# Substitutions in a minibinder against a DUF5678 domain-containing protein

The target was a DUF5678 domain-containing protein from the TACK group.

Target sequence: MNQSNQGKKRLVAIKNFDIETYRLVKTYASLEGRTVASIFEEAVSSWLESRGNYEEIRLWTGLEQAYKENFEVFRENRSIFKNHGEGYVLICDQRIIGIFSDYDEVLRNFRENCRRNALVIKLPYEKEELELGLPW

Starting binder: MSLREAMRKLVRIRLRVLKEGKVTEEDLEEAEEIVEQAKRDNEDFDPLSVIMNLPANSRPFIEALLKRVRR

Predicted structure:
Amino acid sequence: MNQSNQGKKRLVAIKNFDIETYRLVKTYASLEGRTVASIFEEAVSSWLESRGNYEEIRLWTGLEQAYKENFEVFRENRSIFKNHGEGYVLICDQRIIGIFSDYDEVLRNFRENCRRNALVIKLPYEKEELELGLPW
Amino acid sequence: MSLREAMRKLVRIRLRVLKEGKVTEEDLEEAEEIVEQAKRDNEDFDPLSVIMNLPANSRPFIEALLKRVRR
Repeated sequence: MNQSNQGKKRLVAIKNFDIETYRLVKTYASLEGRTVASIFEEAVSSWLESRGNYEEIRLWTGLEQAYKENFEVFRENRSIFKNHGEGYVLICDQRIIGIFSDYDEVLRNFRENCRRNALVIKLPYEKEELELGLPW
Repeated sequence: MSLREAMRKLVRIRLRVLKEGKVTEEDLEEAEEIVEQAKRDNEDFDPLSVIMNLPANSRPFIEALLKRVRR
């Protein structure tokens, strides 16, 4: 698990890229003994870090991903929650922490069990299954 | 104010809090106003479901804001 800290890799295809620029990148890659992908990653990372809103975009992207991951746990267990009645479901780190009857219980359990983003869903959950997955 | 707009604004305050390393009364007043406007504009607004979805590394901000909007 910890060996995946290098992140995921995938094929990326780019149309209409300047061929002379690409040839130069390939030449540098060969001369420096590194992959073409590593040069692109370095250049794009530098560009991203220079944006005035980079931290905001990173935060937004992280919020969306955390929500989607936790909501998938909710969706996978929907039959349990559908039958429960009123309450608040607390999910963090892709784990169901519990179903709680009031605000103070949710907050206490958040403090005790969650280190990152938490998803809280009020039951009964009446929305149809939506591919959006975001409350906003 | 829509939930999307409210969340976007809260995220920006959150970013400021992270950069400053502390939560100020001014940050809380600004965030509370955003939440109150969202509550007025969205009858089914549930502050717990929205505020708790912020990243946990802003726990002092989240907890302080929740205390203010509960009252």

All structures and outcomes here were predicted by computation, and none was tested experimentally.

## Helix 4, helix 3 and the flanking loops

Glycine in place of the binder's Arg70 seemed to do nothing to predicted binding. In helix 4, the arginine had rested against target Tyr103 and formed a salt bridge with target Asp104. Glycine kept neither contact, which suggested that both were dispensable. The starting design remained the parent, the best design so far, from which each mutant was made and against which it was judged.

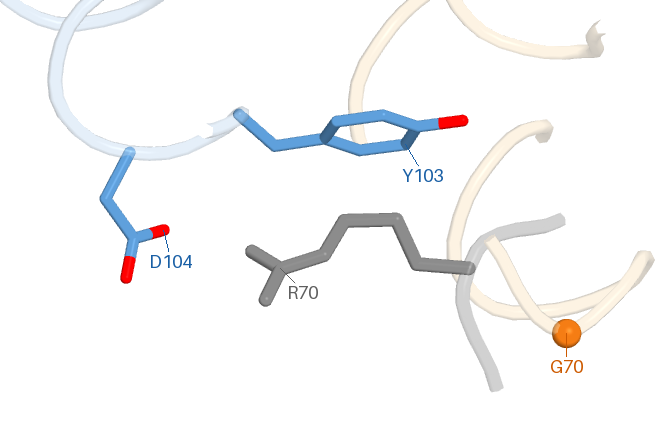
Glycine in place of Arg70 near target Tyr103 and Asp104, with the old side chain gray, the new residue orange and the target's residues blue. Throughout, dashed lines are the polar contacts of just the one model drawn; the text goes by what most predictions agree on, which may be fewer bonds.

The mutant with glutamate in place of Asp46 and lysine in place of Arg70 was predicted to bind about as tightly as the parent. Asp46 had only grazed target Tyr88 and Lys122, whereas the longer glutamate formed a salt bridge with that lysine. Binder Lys70 still lay against target Tyr103 but made no salt bridge. Neither substitution was kept.

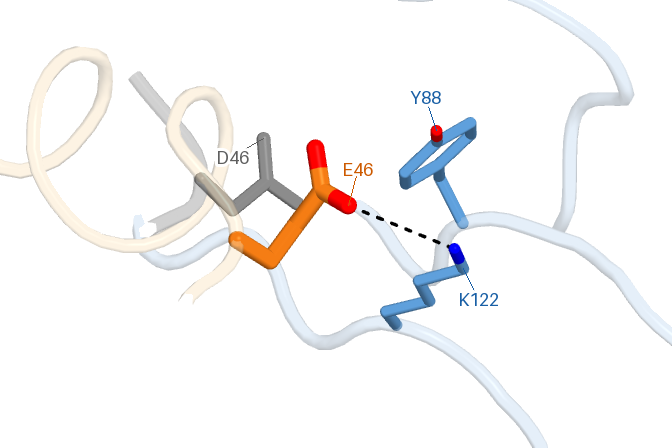
Glutamate in place of Asp46, with target Tyr88 and Lys122.

With valine in place of Ala56, the binder was expected to hold the target much as before. This loop position stayed against target Arg116 and exchanged target Arg115 for Asn117. The extra bulk apparently shifted the contact without improving it, and alanine stayed.

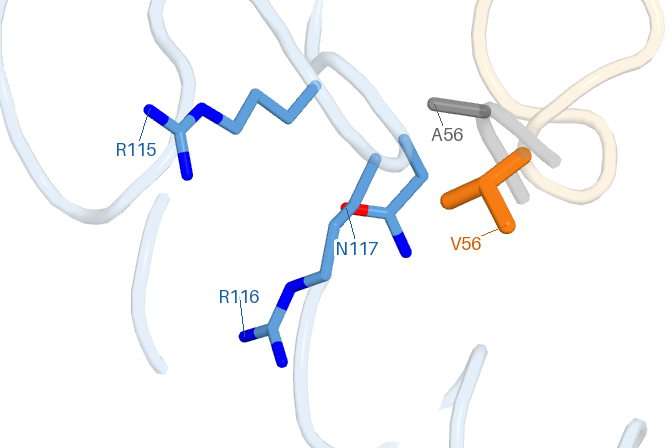
Valine in place of Ala56, with target Arg115, Arg116 and Asn117.

Histidine in place of Asn53, together with glutamate in place of Arg70, seemed to make no difference to the prediction. Position 53 gave up backbone hydrogen bonds to target Asn117 and Ala118, instead bonding to the backbone of target Leu63 and touching target Tyr67. Binder Glu70 hydrogen-bonded to target Tyr103 while the salt bridge disappeared. Gains may have balanced losses, and the parent stood.

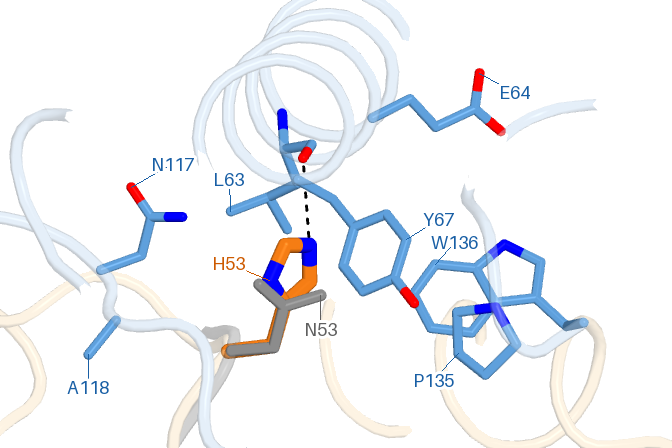
Histidine in place of Asn53, with target Leu63, Tyr67, Asn117, Ala118 and Trp136.

The mutant with leucine in place of Asp46 and isoleucine in place of Leu54 was predicted to bind less tightly than the parent, and was dropped. Both original loop residues had touched the target only lightly, and the mutant could not be placed reliably. Losing a negative charge near target Lys122 was one possible cause, but neither substitution was tested alone.

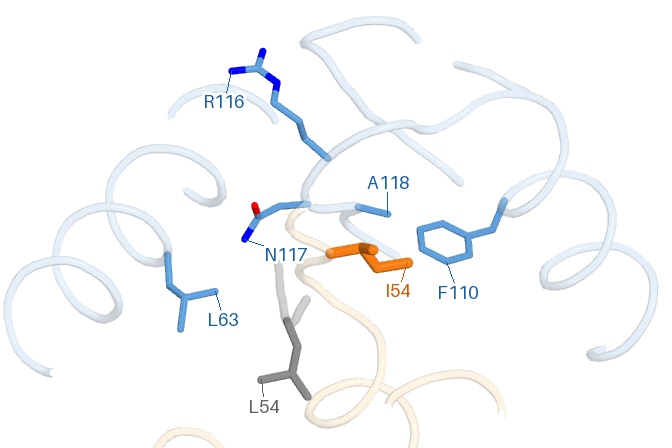
Isoleucine in place of Leu54, laid onto the parent's pose beside target Leu63, Phe110 and Asn117.

With glutamine in place of Leu48 and threonine in place of Leu54, the binder was expected to bind less avidly. Leu48, in helix 3, had nestled among target Tyr88, Tyr103, Val106 and Val120. Making two leucines polar at once may have weakened packing on this largely nonpolar surface, though no trustworthy complex emerged to show it. Both leucines stayed.

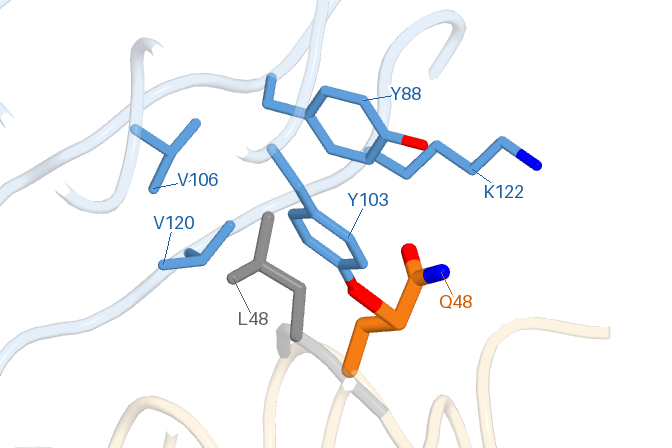
Glutamine in place of Leu48, with target Tyr88, Tyr103, Val106 and Val120.

## Helix 1 and the turn between helices 3 and 4

Phenylalanine in place of Arg4, with asparagine in place of Asp46, seemed to hurt predicted binding. Arg4 had lain against target Trp136, and the mutant's binding geometry was uncertain. Again a setback accompanied loss of the acid at binder position 46, but the new ring could equally have been responsible. The pair was discarded.

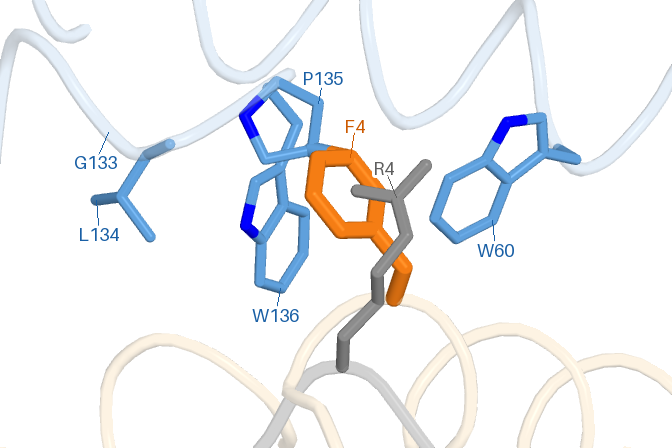
Phenylalanine in place of Arg4, with target Trp60, Pro135 and Trp136.

The mutant with phenylalanine in place of Arg8 and methionine in place of Arg70 matched the parent in predicted binding. The ring preserved the contact with target Trp60 and added target Ile57, but binder Val11 lost touch with that tryptophan. Methionine retained target Tyr103 without the salt bridge. Packing seemed merely redistributed, and neither substitution went forward.

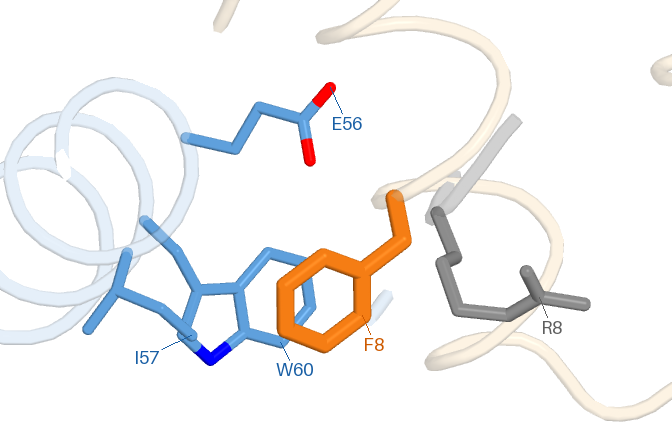
Phenylalanine in place of Arg8, with target Glu56, Ile57 and Trp60.

With isoleucine in place of Val11, arginine in place of Met52 and histidine in place of Ala56, the binder was expected to bind less avidly. Met52 had sat against target Phe110 and Val120, where burying a charge would probably be costly. Without a dependable pose, effects of the other substitutions near target Trp60 and Arg116 could not be excluded. All three were dropped.

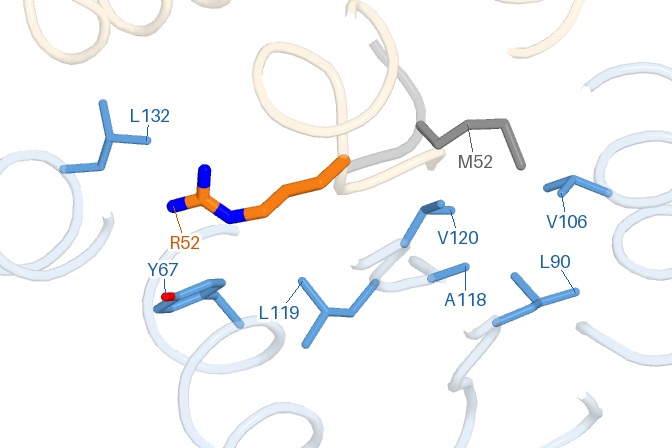
Arginine in place of Met52, with target residues including Val106, Leu119 and Val120.

Tryptophan in place of Ala56 and glutamine in place of Arg59 seemed to leave predicted binding unchanged. Arg59 had hydrogen-bonded to the target backbone at Phe110, Arg111 and Cys114, a stretch that glutamine hardly reached. The tryptophan covered target Phe110 and bonded to the backbone of target Arg115, perhaps compensating. The parent was retained.

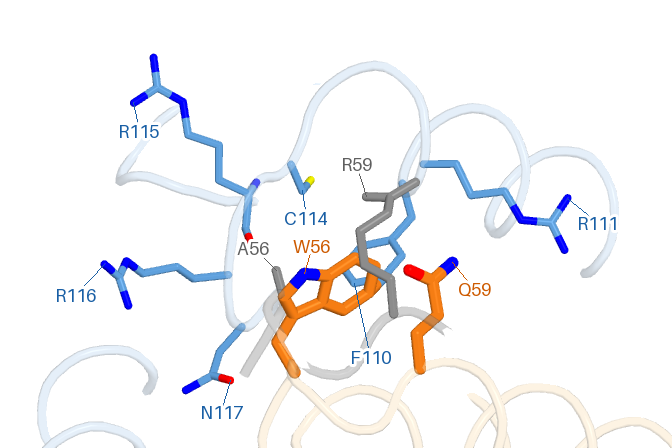
Tryptophan in place of Ala56 and glutamine in place of Arg59, with target Phe110, Arg111, Cys114 and Arg115.

The mutant with alanine in place of Leu15 was predicted to bind more tightly than the parent. Alanine touched target Glu55 and Glu56, just as leucine had. Elsewhere, binder Asn53 gained contact with target Leu119 and a hydrogen bond to the backbone of target Val120, while binder Leu48 lost that valine. A smaller side chain beside the glutamates may have let the binder seat better. This mutant became the parent.

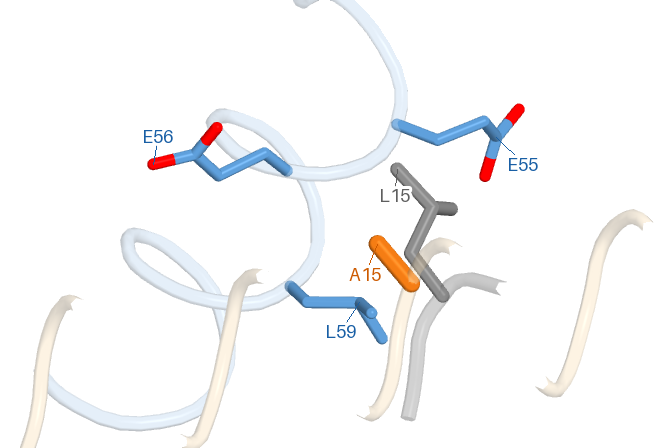
Alanine in place of Leu15, with target Glu55, Glu56 and Leu59.

With isoleucine in place of Leu3 and valine in place of Leu54, the binder was expected to bind much like its new parent. Position 3 added target Pro135 to its contact with target Trp136, and position 54 still only brushed the target. These conservative nonpolar exchanges appeared tolerated but were not kept.

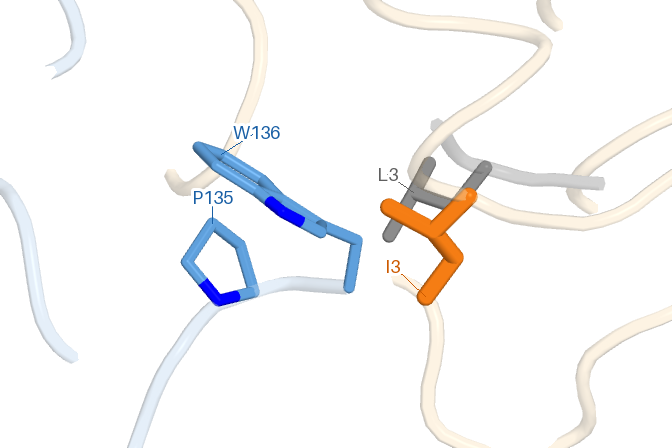
Isoleucine in place of Leu3, with target Pro135 and Trp136.

Leucine in place of Met7, arginine in place of Ala15 and phenylalanine in place of Leu18 seemed to hurt predicted binding badly. Met7 had lain against target Trp60 and Trp136, and Leu18 against target Leu59. No reliable arrangement was found for the mutant. Although arginine complemented the nearby target glutamates in charge, its bulk may have undone alanine's benefit; either companion substitution could also have disturbed the fit. None was kept.

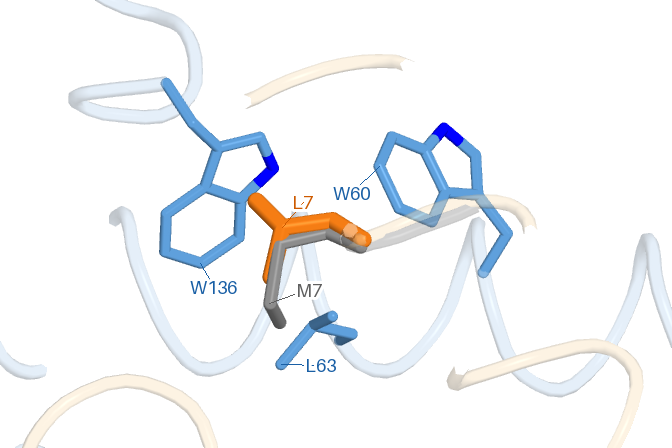
Leucine in place of Met7, laid onto the parent's pose beside target Trp60, Leu63 and Trp136.

The mutant with phenylalanine in place of Val50 and glutamate in place of Asn57 was predicted to bind far more tightly than the parent. Neither original residue had made a lasting contact. Now the phenylalanine packed against target Trp136, and the glutamate formed a salt bridge with target Arg58. Binder Met7, Ser49 and Met52 also gained contacts with target Leu63, Val120 and Val106, respectively. Aromatic packing, charge pairing or both could have helped, and the two substitutions joined Ala15 in the parent.

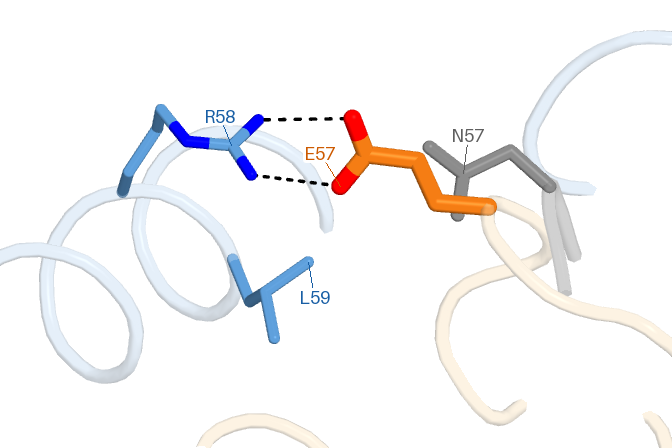
Glutamate in place of Asn57, with target Arg58 and Leu59.

## Around target Tyr103, Asn117 and Trp60

With threonine in place of Arg70, the binder was expected to bind as before. The short side chain scarcely reached target Tyr103 and lost the salt bridge to target Asp104, further evidence that this pairing contributed little. The parent was unchanged.

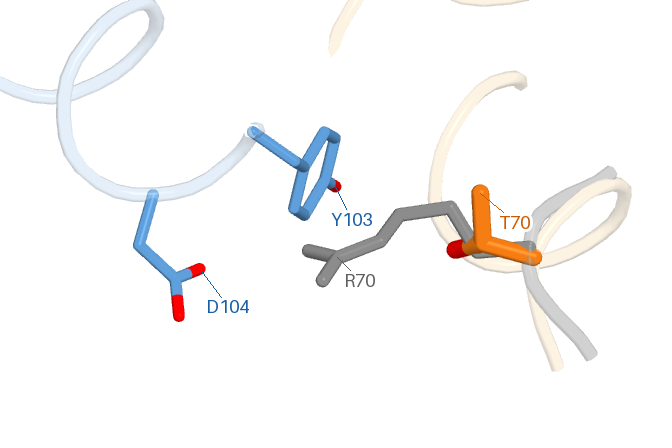
Threonine in place of Arg70, with target Tyr103 and Asp104.

Isoleucine in place of Val17 and glycine in place of Ala56 seemed to have no effect on the prediction. Position 17 made no consistent contact with either side chain. Glycine lost alanine's packing against target Arg116 but preserved the backbone hydrogen bond to target Asn117, which needed no side chain. Neither was adopted.

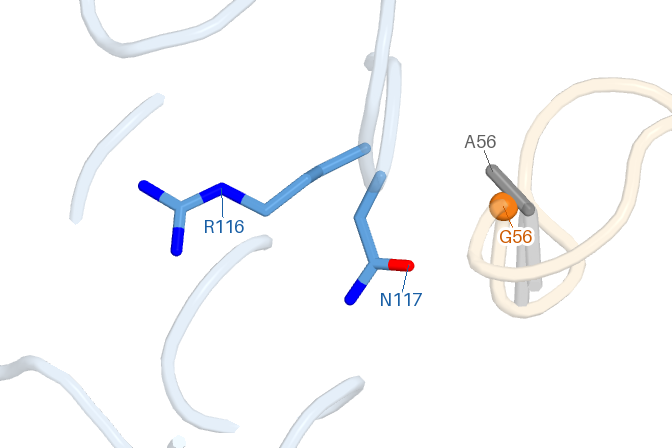
Glycine in place of Ala56, with target Arg116 and Asn117.

The mutant with leucine in place of Arg4, tyrosine in place of Arg8 and methionine in place of Arg14 was predicted to bind more tightly than the parent. Leucine stayed against target Trp60 and Trp136 while giving up a salt bridge to target Glu64. Tyrosine kept target Trp60 and added a hydrogen bond to target Glu56, and methionine took over the contact with target Leu59. Uncharged side chains plausibly suited this hydrophobic patch better, though their separate contributions were unresolved. All three entered the parent.

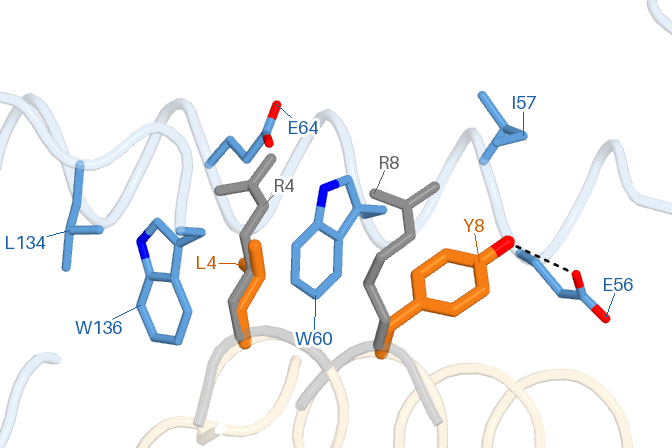
Leucine in place of Arg4 and tyrosine in place of Arg8, with target Glu56, Trp60, Glu64 and Trp136.

With valine in place of Pro55, the binder was expected to bind far less avidly. Proline had fitted against target Leu59 and Leu63, whereas valine met target Phe110. Binder Ala56 lost its backbone hydrogen bond to target Asn117, and binder Met7 lost target Leu63. Proline's ring restricts the backbone and had probably held this loop in a shape that fitted the target. It was retained.

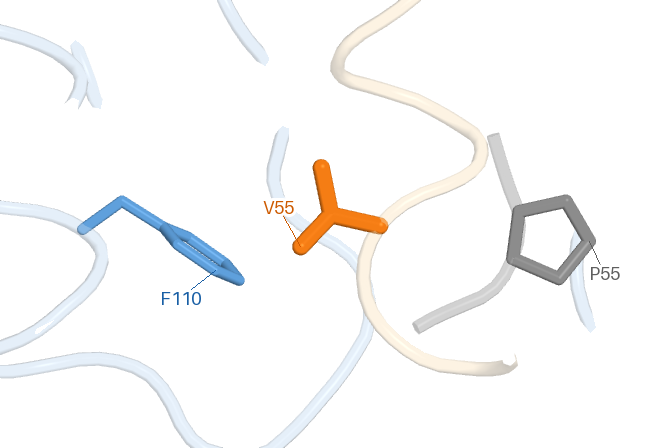
Valine in place of Pro55 near target Phe110, with the parent laid onto the mutant's pose.

Histidine in place of Tyr8 and arginine in place of Leu48 seemed neither to help nor to hurt predicted binding. Histidine kept target Trp60 but lost the hydrogen bond to target Glu56, and arginine lay against target Tyr103 as leucine had. The salt bridges to target Lys122 and Asp104 vanished, and binder Arg71 came near the like-charged target Lys122. The contacts did not explain why this cost so little. The parent stood.

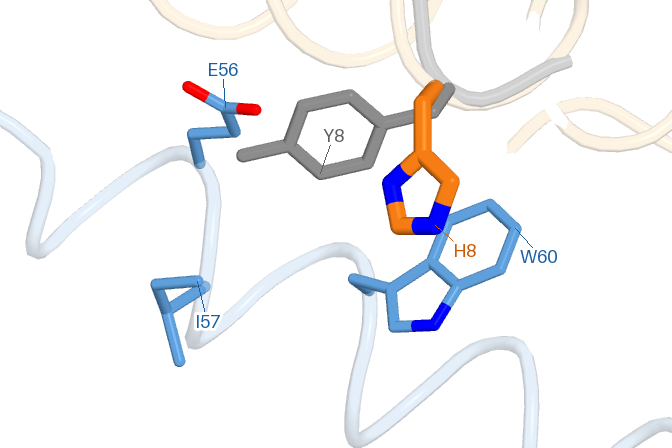
Histidine in place of Tyr8, with target Glu56, Ile57 and Trp60.

## The whole interface

The best design carried Leu4, Tyr8, Met14, Ala15, Phe50 and Glu57, and its predicted binding was far better than that of the start.

Final binder: MSLLEAMYKLVRIMARVLKEGKVTEEDLEEAEEIVEQAKRDNEDFDPLSFIMNLPAESRPFIEALLKRVRR

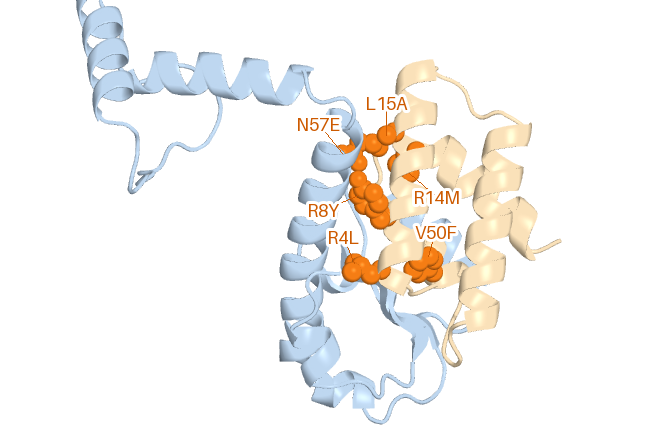
The final complex, with the target pale blue, the binder pale orange and side chains that differ from the start as orange spheres.

The predictions favored a largely nonpolar face on helix 1, with binder Leu4, Met7, Tyr8, Val11, Met14 and Leu18 covering target Leu59, Trp60, Leu63 and Trp136. The clearest individual preferences were a small residue at binder position 15 and proline at 55. An aromatic residue at 50 and an acid at 57 were strongly favored as a pair, although their initial contacts did not persist in the final model, where Glu57 rested on target Leu59.

On weaker evidence from combined substitutions, the predictions also favored an acid at binder position 46, near target Lys122, and a nonpolar residue at 52, against target Val106, Phe110 and Val120. Binder positions 56 and 70 accepted varied side chains, and 48 tolerated arginine in one pairing. The changes to avoid were valine at 55 and, less certainly, bulk at 15, a charge at 52, loss of the acid at 46, and polar residues at 48 and 54 together.